# Mutating a helical minibinder against a PemK-like protein

The binder covers a surface of a PemK-like protein from Eubacteriales where a helix, bearing both hydrophobic and polar side chains, runs beside several strands. The 75-residue minibinder meets this surface with two helices of its own.

Target sequence: MITEGEIWLVNFPFEENPNQFLPRPVIVLNVDLPQILSTKVTKHDPRATDRYDTPIQYWKEANLKYPSTARVSKTVPLKLSNFIHFIGRANFNDLLKIQEMYTEFFFKHM

Starting binder: MSEKEEILRELARKIEINRELFKKLRKYFEELQEEKRKNPGSPRLENLLVIVAALLNIVYNRIKSYQEAYRAVRR

Structure prediction before any mutation:
Amino acid sequence: MITEGEIWLVNFPFEENPNQFLPRPVIVLNVDLPQILSTKVTKHDPRATDRYDTPIQYWKEANLKYPSTARVSKTVPLKLSNFIHFIGRANFNDLLKIQEMYTEFFFKHM
Amino acid sequence: MSEKEEILRELARKIEINRELFKKLRKYFEELQEEKRKNPGSPRLENLLVIVAALLNIVYNRIKSYQEAYRAVRR
Repeated sequence: MITEGEIWLVNFPFEENPNQFLPRPVIVLNVDLPQILSTKVTKHDPRATDRYDTPIQYWKEANLKYPSTARVSKTVPLKLSNFIHFIGRANFNDLLKIQEMYTEFFFKHM
Repeated sequence: MSEKEEILRELARKIEINRELFKKLRKYFEELQEEKRKNPGSPRLENLLVIVAALLNIVYNRIKSYQEAYRAVRR
């Protein structure tokens, strides 16, 4: 149903208050039900203060309306109940780069 | 050296790097499982196990993709 590289609108948790959610697009990095590891997507440019912010190069074919950034530092496991509706599918090269950046992020902050 | 040989060498390098990464993640996963036995019900340990399992899956699939690309180029 949900697979790696898909982009969905989801109810995304706040870091400060994880019982509160806001609708945000995400890119799915890995599916191991009931856990769906997902990275927040934003229309803002990569931040100079976060080296792991990763531009989504092929955002048009992924059905995003604006040039977008994967906020790798905002990667969380989600459940099916968080997923609202399908948006598109990331180009494989974008998915691979985001997965690589998250792996680096994890080891740097572990 | 041909372009084909360069591509094959780069793919082999990526495979080796990711195999080493997989070994590190696997060792870390085993350490987390042991820690969970000592501290059952820790939300932090449960979350870490989920993330490391996902990373193991991601890295494993990356190795498989590079191996398939290697075989396709070598042909």

All structures and outcomes here come from computational prediction of the interface, not from measurement. Each mutant is built on and compared with the parent sequence, meaning the best design so far. Mutations are always in the binder, and positions 48 to 66 lie in its second helix.

## Val50Leu

Does Val50Leu compromise binding relative to the parent sequence?

Prediction: Yes, severely. Val50 rests against target Gln35 and Pro77, whereas leucine keeps only Gln35. Leucine branches farther from the backbone, which may suit this spot poorly. Valine stays.

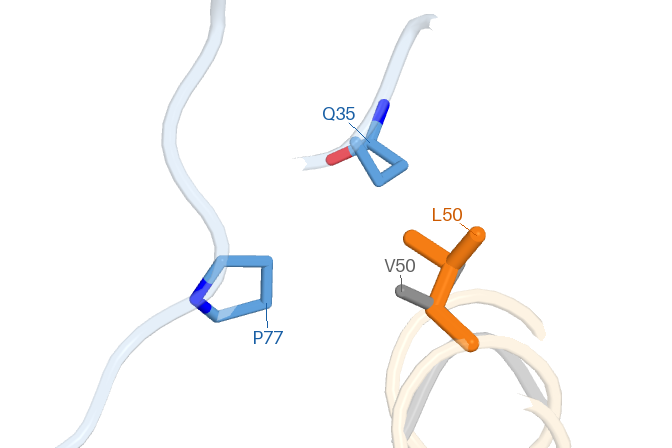
Val50Leu beside target Gln35 and Pro77, with the old side chain gray, the new one orange and target residues blue. Each close-up shows one of several predicted models, with close polar atoms joined by dashes; the text goes by what most predictions agree on, which may be fewer bonds.

## Ile51Leu/Ile58Leu

Will Ile51Leu/Ile58Leu let the binder engage the target more strongly?

Prediction: No, far less strongly. In the parent, Ile51 meets target Tyr102 and Phe106, and Ile58 meets target Leu29, Asn30 and Gln99. The mutant cannot be placed reliably on the target, so contacts offer no explanation. Both isoleucines stay.

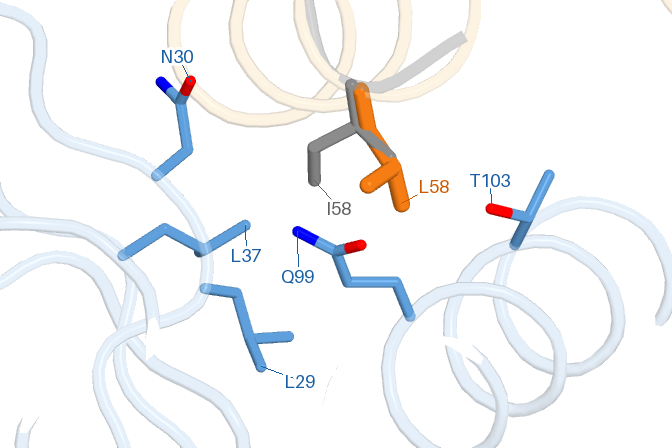
Ile58Leu, overlaid on the parent's pose, near target Leu29, Asn30 and Gln99.

## Ala54His

Is Ala54His a stronger or weaker binder than the parent sequence?

Prediction: Stronger. Alanine touches only target Asn30 and Leu37. Histidine keeps both, reaches Asp32 and Gln35, and hydrogen-bonds to Asn30. A polar ring probably fills this largely polar site better than a methyl group can. Binder Ile51, Asn57 and Asn61 also pick up target Pro77, Asn30 and Glu4, respectively. This mutant becomes the parent.

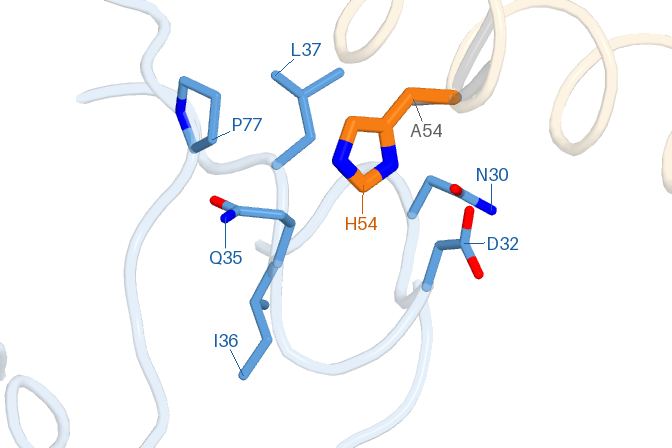
Ala54His among target Asn30, Asp32, Gln35 and Leu37.

## Val50Asn/Leu55Trp/Arg62Ile

Which word fits the binding of Val50Asn/Leu55Trp/Arg62Ile: stronger or weaker?

Prediction: Weaker, by a wide margin. No trustworthy complex emerges. Parent Leu55 sits against target Tyr102, Thr103 and Phe106, where tryptophan may be too bulky. Asparagine also puts a polar group in place of Val50, and Arg62 by target Leu96 changes too, so the cause is unresolved. The parent stands.

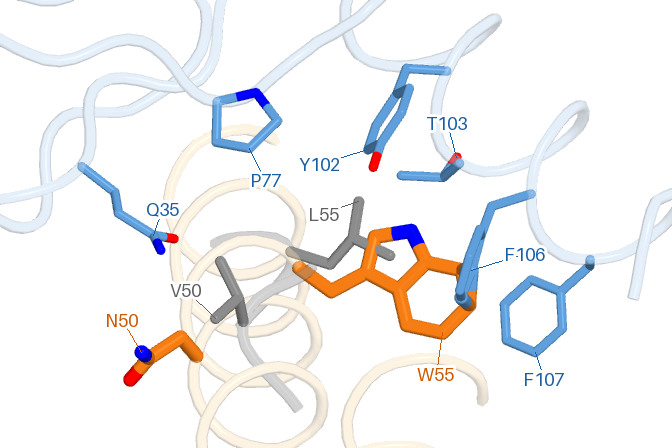
Leu55Trp and Val50Asn with target Gln35, Pro77, Tyr102, Thr103 and Phe106.

## Ala53Leu/Tyr66Arg

Is Ala53Leu/Tyr66Arg positive, negative or null for affinity?

Prediction: Null, most likely. Position 53 only grazes target Asp32, whether alanine or leucine. Tyr66 brushes target Leu96, and arginine finds no lasting partner. Binder Asn57 gains a hydrogen bond to target Asp32, but the mutated positions seem too peripheral here to matter much. Neither mutation is kept.

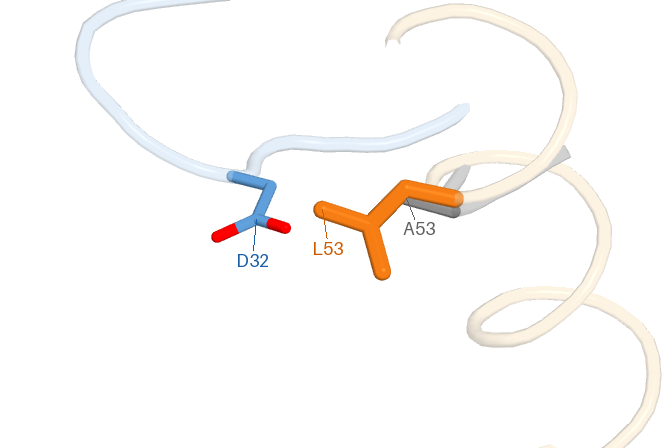
Ala53Leu beside target Asp32.

## Leu48Arg/Ile58Leu/Ser65Gln

Does Leu48Arg/Ile58Leu/Ser65Gln compromise binding?

Prediction: Yes, it does. Leu48 lies against target Phe106, which arginine only skims, and leucine at 58 loses target Leu29. Gln65 brushes target Phe92, where serine had no steady partner. Binder Arg62 gains a hydrogen bond to target Gln99, while binder Leu55 loses target Thr103. Poorer packing overall is a plausible cause, and the parent remains.

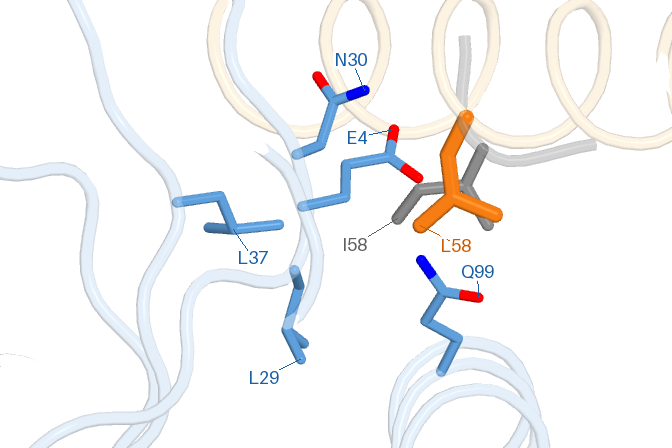
Ile58Leu near target Leu29, Asn30 and Gln99.

## Val50Ile

Will Val50Ile let the binder engage the target more strongly?

Prediction: No, about as strongly. Isoleucine retains both target Gln35 and Pro77. Like valine, and unlike leucine, it branches at the beta carbon, suggesting that shape matters more here than an extra carbon. Valine is retained.

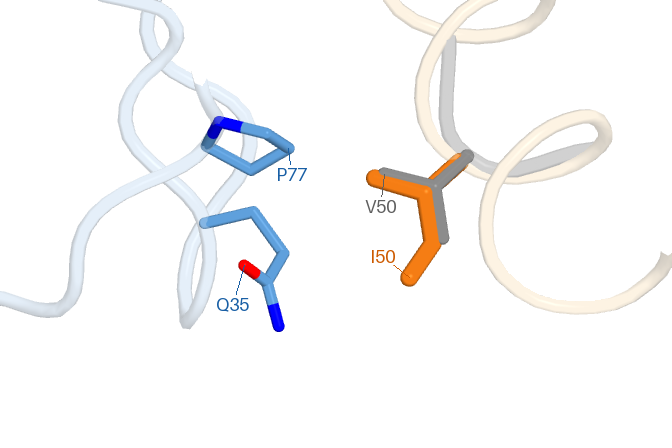
Val50Ile against target Gln35 and Pro77.

## Ile51Phe/Arg62Tyr

Is Ile51Phe/Arg62Tyr a stronger or weaker binder than its parent?

Prediction: Much weaker. Phe51 trades target Tyr102 for Leu37. Tyr62 extends beyond target Leu96 to Gln99 and Glu100, hydrogen-bonding to the Glu100 backbone. However, binder Tyr28 and Leu48 both lose target Phe106, and binder Ile58 loses target Leu29. The new rings may disturb the fit of their neighbors. Both are dropped.

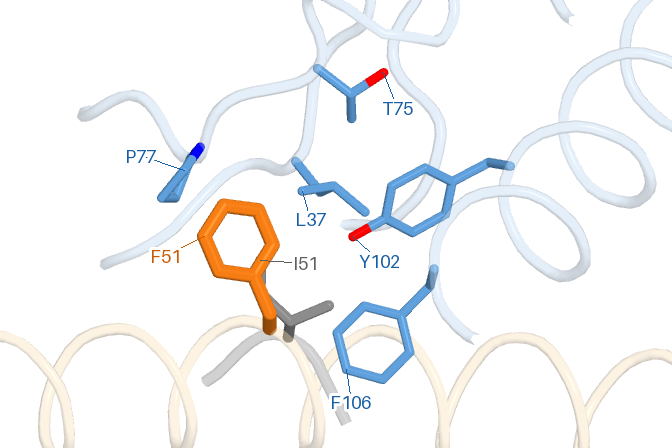
Ile51Phe among target Leu37, Pro77, Tyr102 and Phe106.

## Val50Ser/Leu55Gln/Asn57Gln

Pick the word for the binding of Val50Ser/Leu55Gln/Asn57Gln: stronger or weaker?

Prediction: Far weaker. All three new side chains form hydrogen bonds with the target: Ser50 to Gln35, Gln55 to Thr103 and the Tyr102 backbone, and Gln57 to Asp32 as well as Asn30. Yet position 50 loses target Pro77, binder Ile51 loses target Pro77 and Tyr102, and binder Leu48 loses target Phe106. Burying polar groups means stripping away water, and the new bonds probably repay neither that cost nor the lost packing. The parent is unchanged.

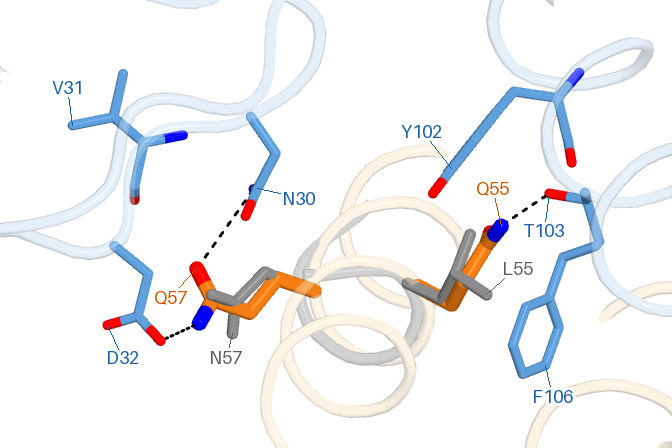
Leu55Gln and Asn57Gln with target Asn30, Asp32, Tyr102 and Thr103.

## Arg62Pro/Tyr66Phe

How does Arg62Pro/Tyr66Phe rate for affinity: positive, negative or null?

Prediction: Positive, most likely. Proline keeps arginine's contact with target Leu96, and Phe66 settles against that leucine, which tyrosine only brushed. Less polar partners may suit Leu96. The contacts explain this only partly, since binder Ile58 loses target Leu29 and proline usually strains a helix. Both mutations enter the parent sequence.

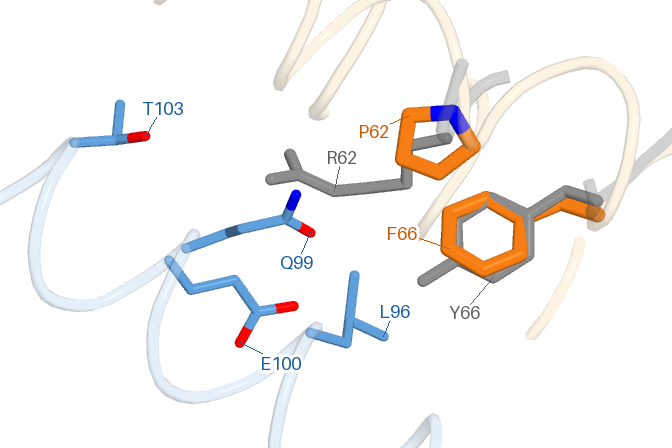
Arg62Pro and Tyr66Phe near target Leu96, Gln99 and Glu100.

## Leu25Met/Ile51Gln/Leu55Phe

Does Leu25Met/Ile51Gln/Leu55Phe compromise binding?

Prediction: Yes, heavily. Met25, on the first helix, spreads from target Phe107 to Phe106 and Met110. Gln51 hydrogen-bonds to target Tyr102 but gives up Pro77, and Phe55 swaps target Tyr102 for Phe107. Among other shifts, binder Tyr28 loses target Phe106 and binder Pro62 loses target Leu96. A polar group and a larger ring may both fit this hydrophobic center badly, though neither is tested alone. Nothing carries forward.

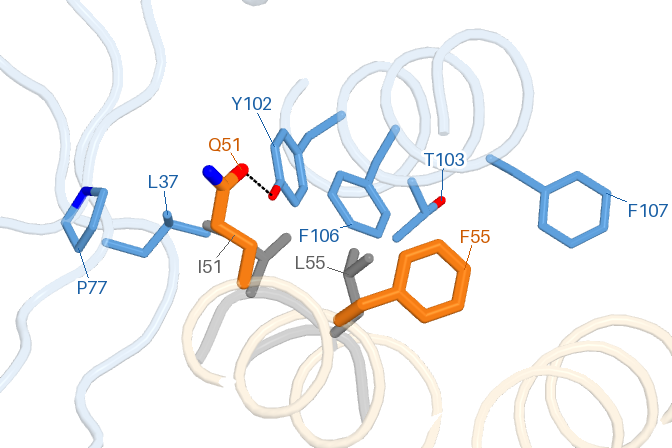
Leu55Phe and Ile51Gln among target Pro77, Tyr102, Phe106 and Phe107.

## Leu21Glu/Ala53Leu/Asn57Val

Will Leu21Glu/Ala53Leu/Asn57Val let the binder engage the target more strongly?

Prediction: No, much less strongly. The mutant's placement is too uncertain to read contacts from. Valine cannot make Asn57's side-chain hydrogen bond to target Asn30, and glutamate puts a negative charge where Leu21 met target Phe107. Either could contribute, while Ala53Leu was tolerated in an earlier pair. The parent stays.

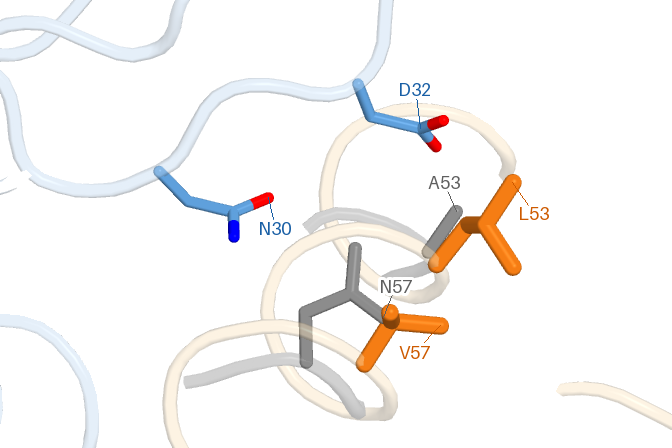
Asn57Val and Ala53Leu, overlaid on the parent's pose, near target Asn30 and Asp32.

## Leu21Arg/Val52Thr/Pro62Leu

Is Leu21Arg/Val52Thr/Pro62Leu a stronger or weaker binder than its parent?

Prediction: Stronger. Arg21, on the first helix, keeps target Phe107 and adds Thr103. Leu62 covers target Gln99 and Glu100 as well as Leu96, and suits a helix better than proline. Binder Lys14 gains a salt bridge to target Glu100. Broader coverage of the target helix may outweigh the losses: Thr52 and Leu48 ease off target Phe106, and Ile51 leaves target Tyr102. No single mutation can take the credit, and all three join the parent.

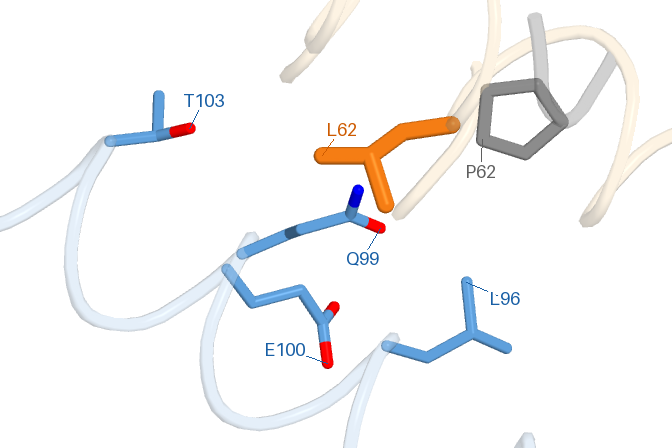
Pro62Leu against target Leu96, Gln99 and Glu100.

## Arg21Tyr/Leu62Phe

Which word fits the binding of Arg21Tyr/Leu62Phe: stronger or weaker?

Prediction: Weaker. Tyr21 keeps target Thr103 and Phe107, and Phe62 keeps target Leu96, Gln99 and Glu100. The only loss is between binder Phe66 and target Glu100, so the contacts explain little. Arg21 and Leu62 stay.

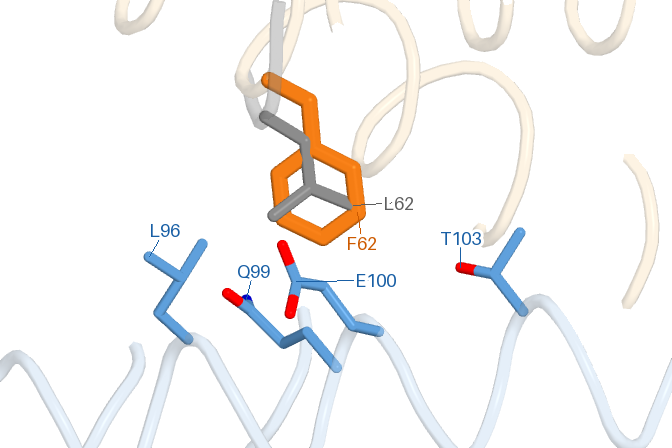
Leu62Phe beside target Leu96, Gln99 and Glu100.

## Lys24Tyr/Ile58Val

Is Lys24Tyr/Ile58Val positive, negative or null for affinity?

Prediction: Null, most likely. On the first helix, Tyr24 adds target Met110 to lysine's contact with Phe107. The shorter Val58 loses target Leu29, and binder His54 no longer packs against target Asn30. These changes may cancel, or each may be minor. The parent is kept.

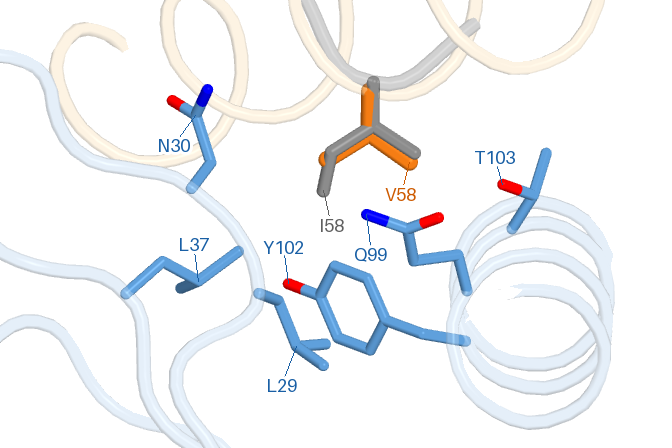
Ile58Val near target Leu29, Asn30 and Gln99.

## Ile51Leu

Does Ile51Leu compromise binding?

Prediction: No, it matches the parent. Leucine keeps target Pro77 and lets go of Phe106 at no evident cost. This casts suspicion on Ile58Leu in the earlier double leucine mutant, although the parent has changed since. Isoleucine stays.

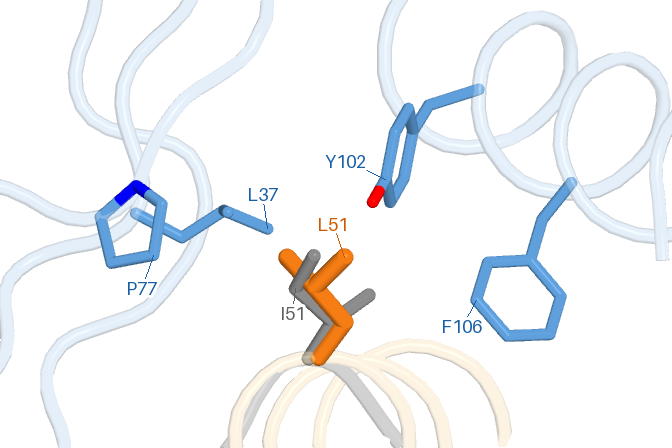
Ile51Leu near target Pro77 and Phe106.

## Ile17Lys/Arg21Tyr

Will Ile17Lys/Arg21Tyr let the binder engage the target more strongly?

Prediction: No, about as strongly. Ile17, on the first helix, has no steady partner, whereas lysine forms a salt bridge with target Glu104. Tyr21 hydrogen-bonds to the same glutamate while keeping target Thr103 and Phe107. Competition from water may limit what these bonds add. The tolerated tyrosine hints that Leu62Phe was the liability in Arg21Tyr/Leu62Phe. Neither mutation is adopted.

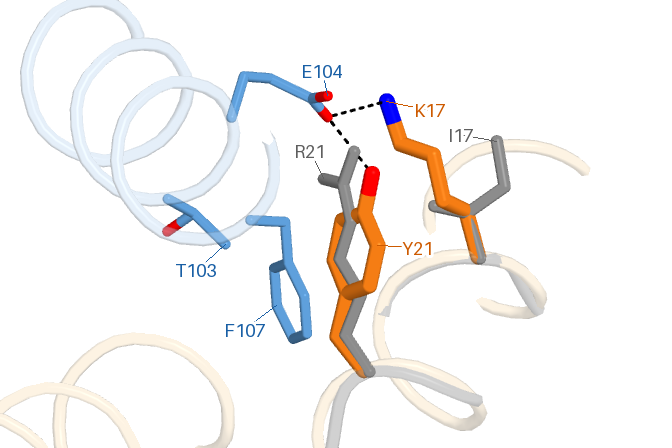
Arg21Tyr and Ile17Lys with target Thr103, Glu104 and Phe107.

## Lys24Phe

Is Lys24Phe a stronger or weaker binder than its parent?

Prediction: Neither, about on par. Like tyrosine, phenylalanine reaches target Met110 as well as Phe107, and binder Arg21 gains a salt bridge to target Glu104. Extra contact at this edge appears to add little. Lysine stays.

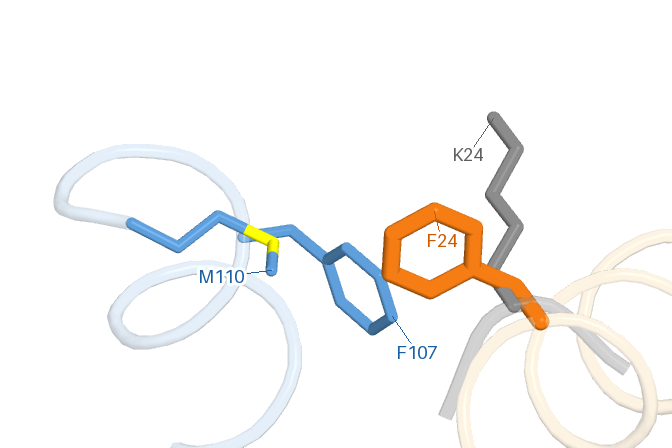
Lys24Phe beside target Phe107 and Met110.

## The best design and what the target wants

The best design carries Leu21Arg/Val52Thr/Ala54His/Arg62Leu/Tyr66Phe relative to the start. It is predicted to bind far better, with a confidently modelled interface.

Final binder: MSEKEEILRELARKIEINRERFKKLRKYFEELQEEKRKNPGSPRLENLLVITAHLLNIVYNLIKSFQEAYRAVRR

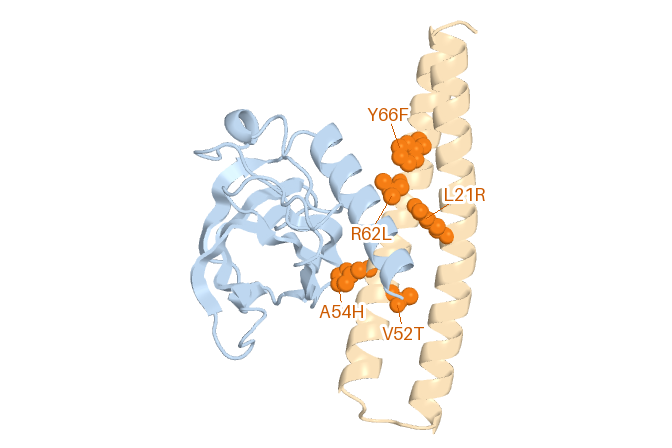
The final complex, with the target pale blue, the binder pale orange and side chains that differ from the start as orange spheres.

The predictions favor a hydrophobic center of moderately sized side chains: valine or isoleucine at binder position 50 against target Gln35 and Pro77, isoleucine or leucine at 51, and Leu55 against target Tyr102, Thr103 and Phe106. Position 58 does well with isoleucine and tolerates valine. Binder Leu25 and Tyr28 cover the target's Phe106, Phe107 and Met110.

Beside the strands, they favor polar partners for target Asn30: binder Asn57 and especially His54, the only improvement traced to a single mutation. Along the target helix, the favored combination is binder Leu62 and Phe66 over the target's Leu96 to Glu100, with binder Arg21 against target Thr103 and Phe107.

The predictions argue against leucine at 50. With less certainty, because the mutations came in groups, they disfavor leucine at 58, polar residues at 50, 51 or 55, and aromatic rings at 51, 55 or 62. Added hydrogen bonds do not rescue mutants that lose central packing, and extra contacts with target Glu104 or Met110 bring no computed gain.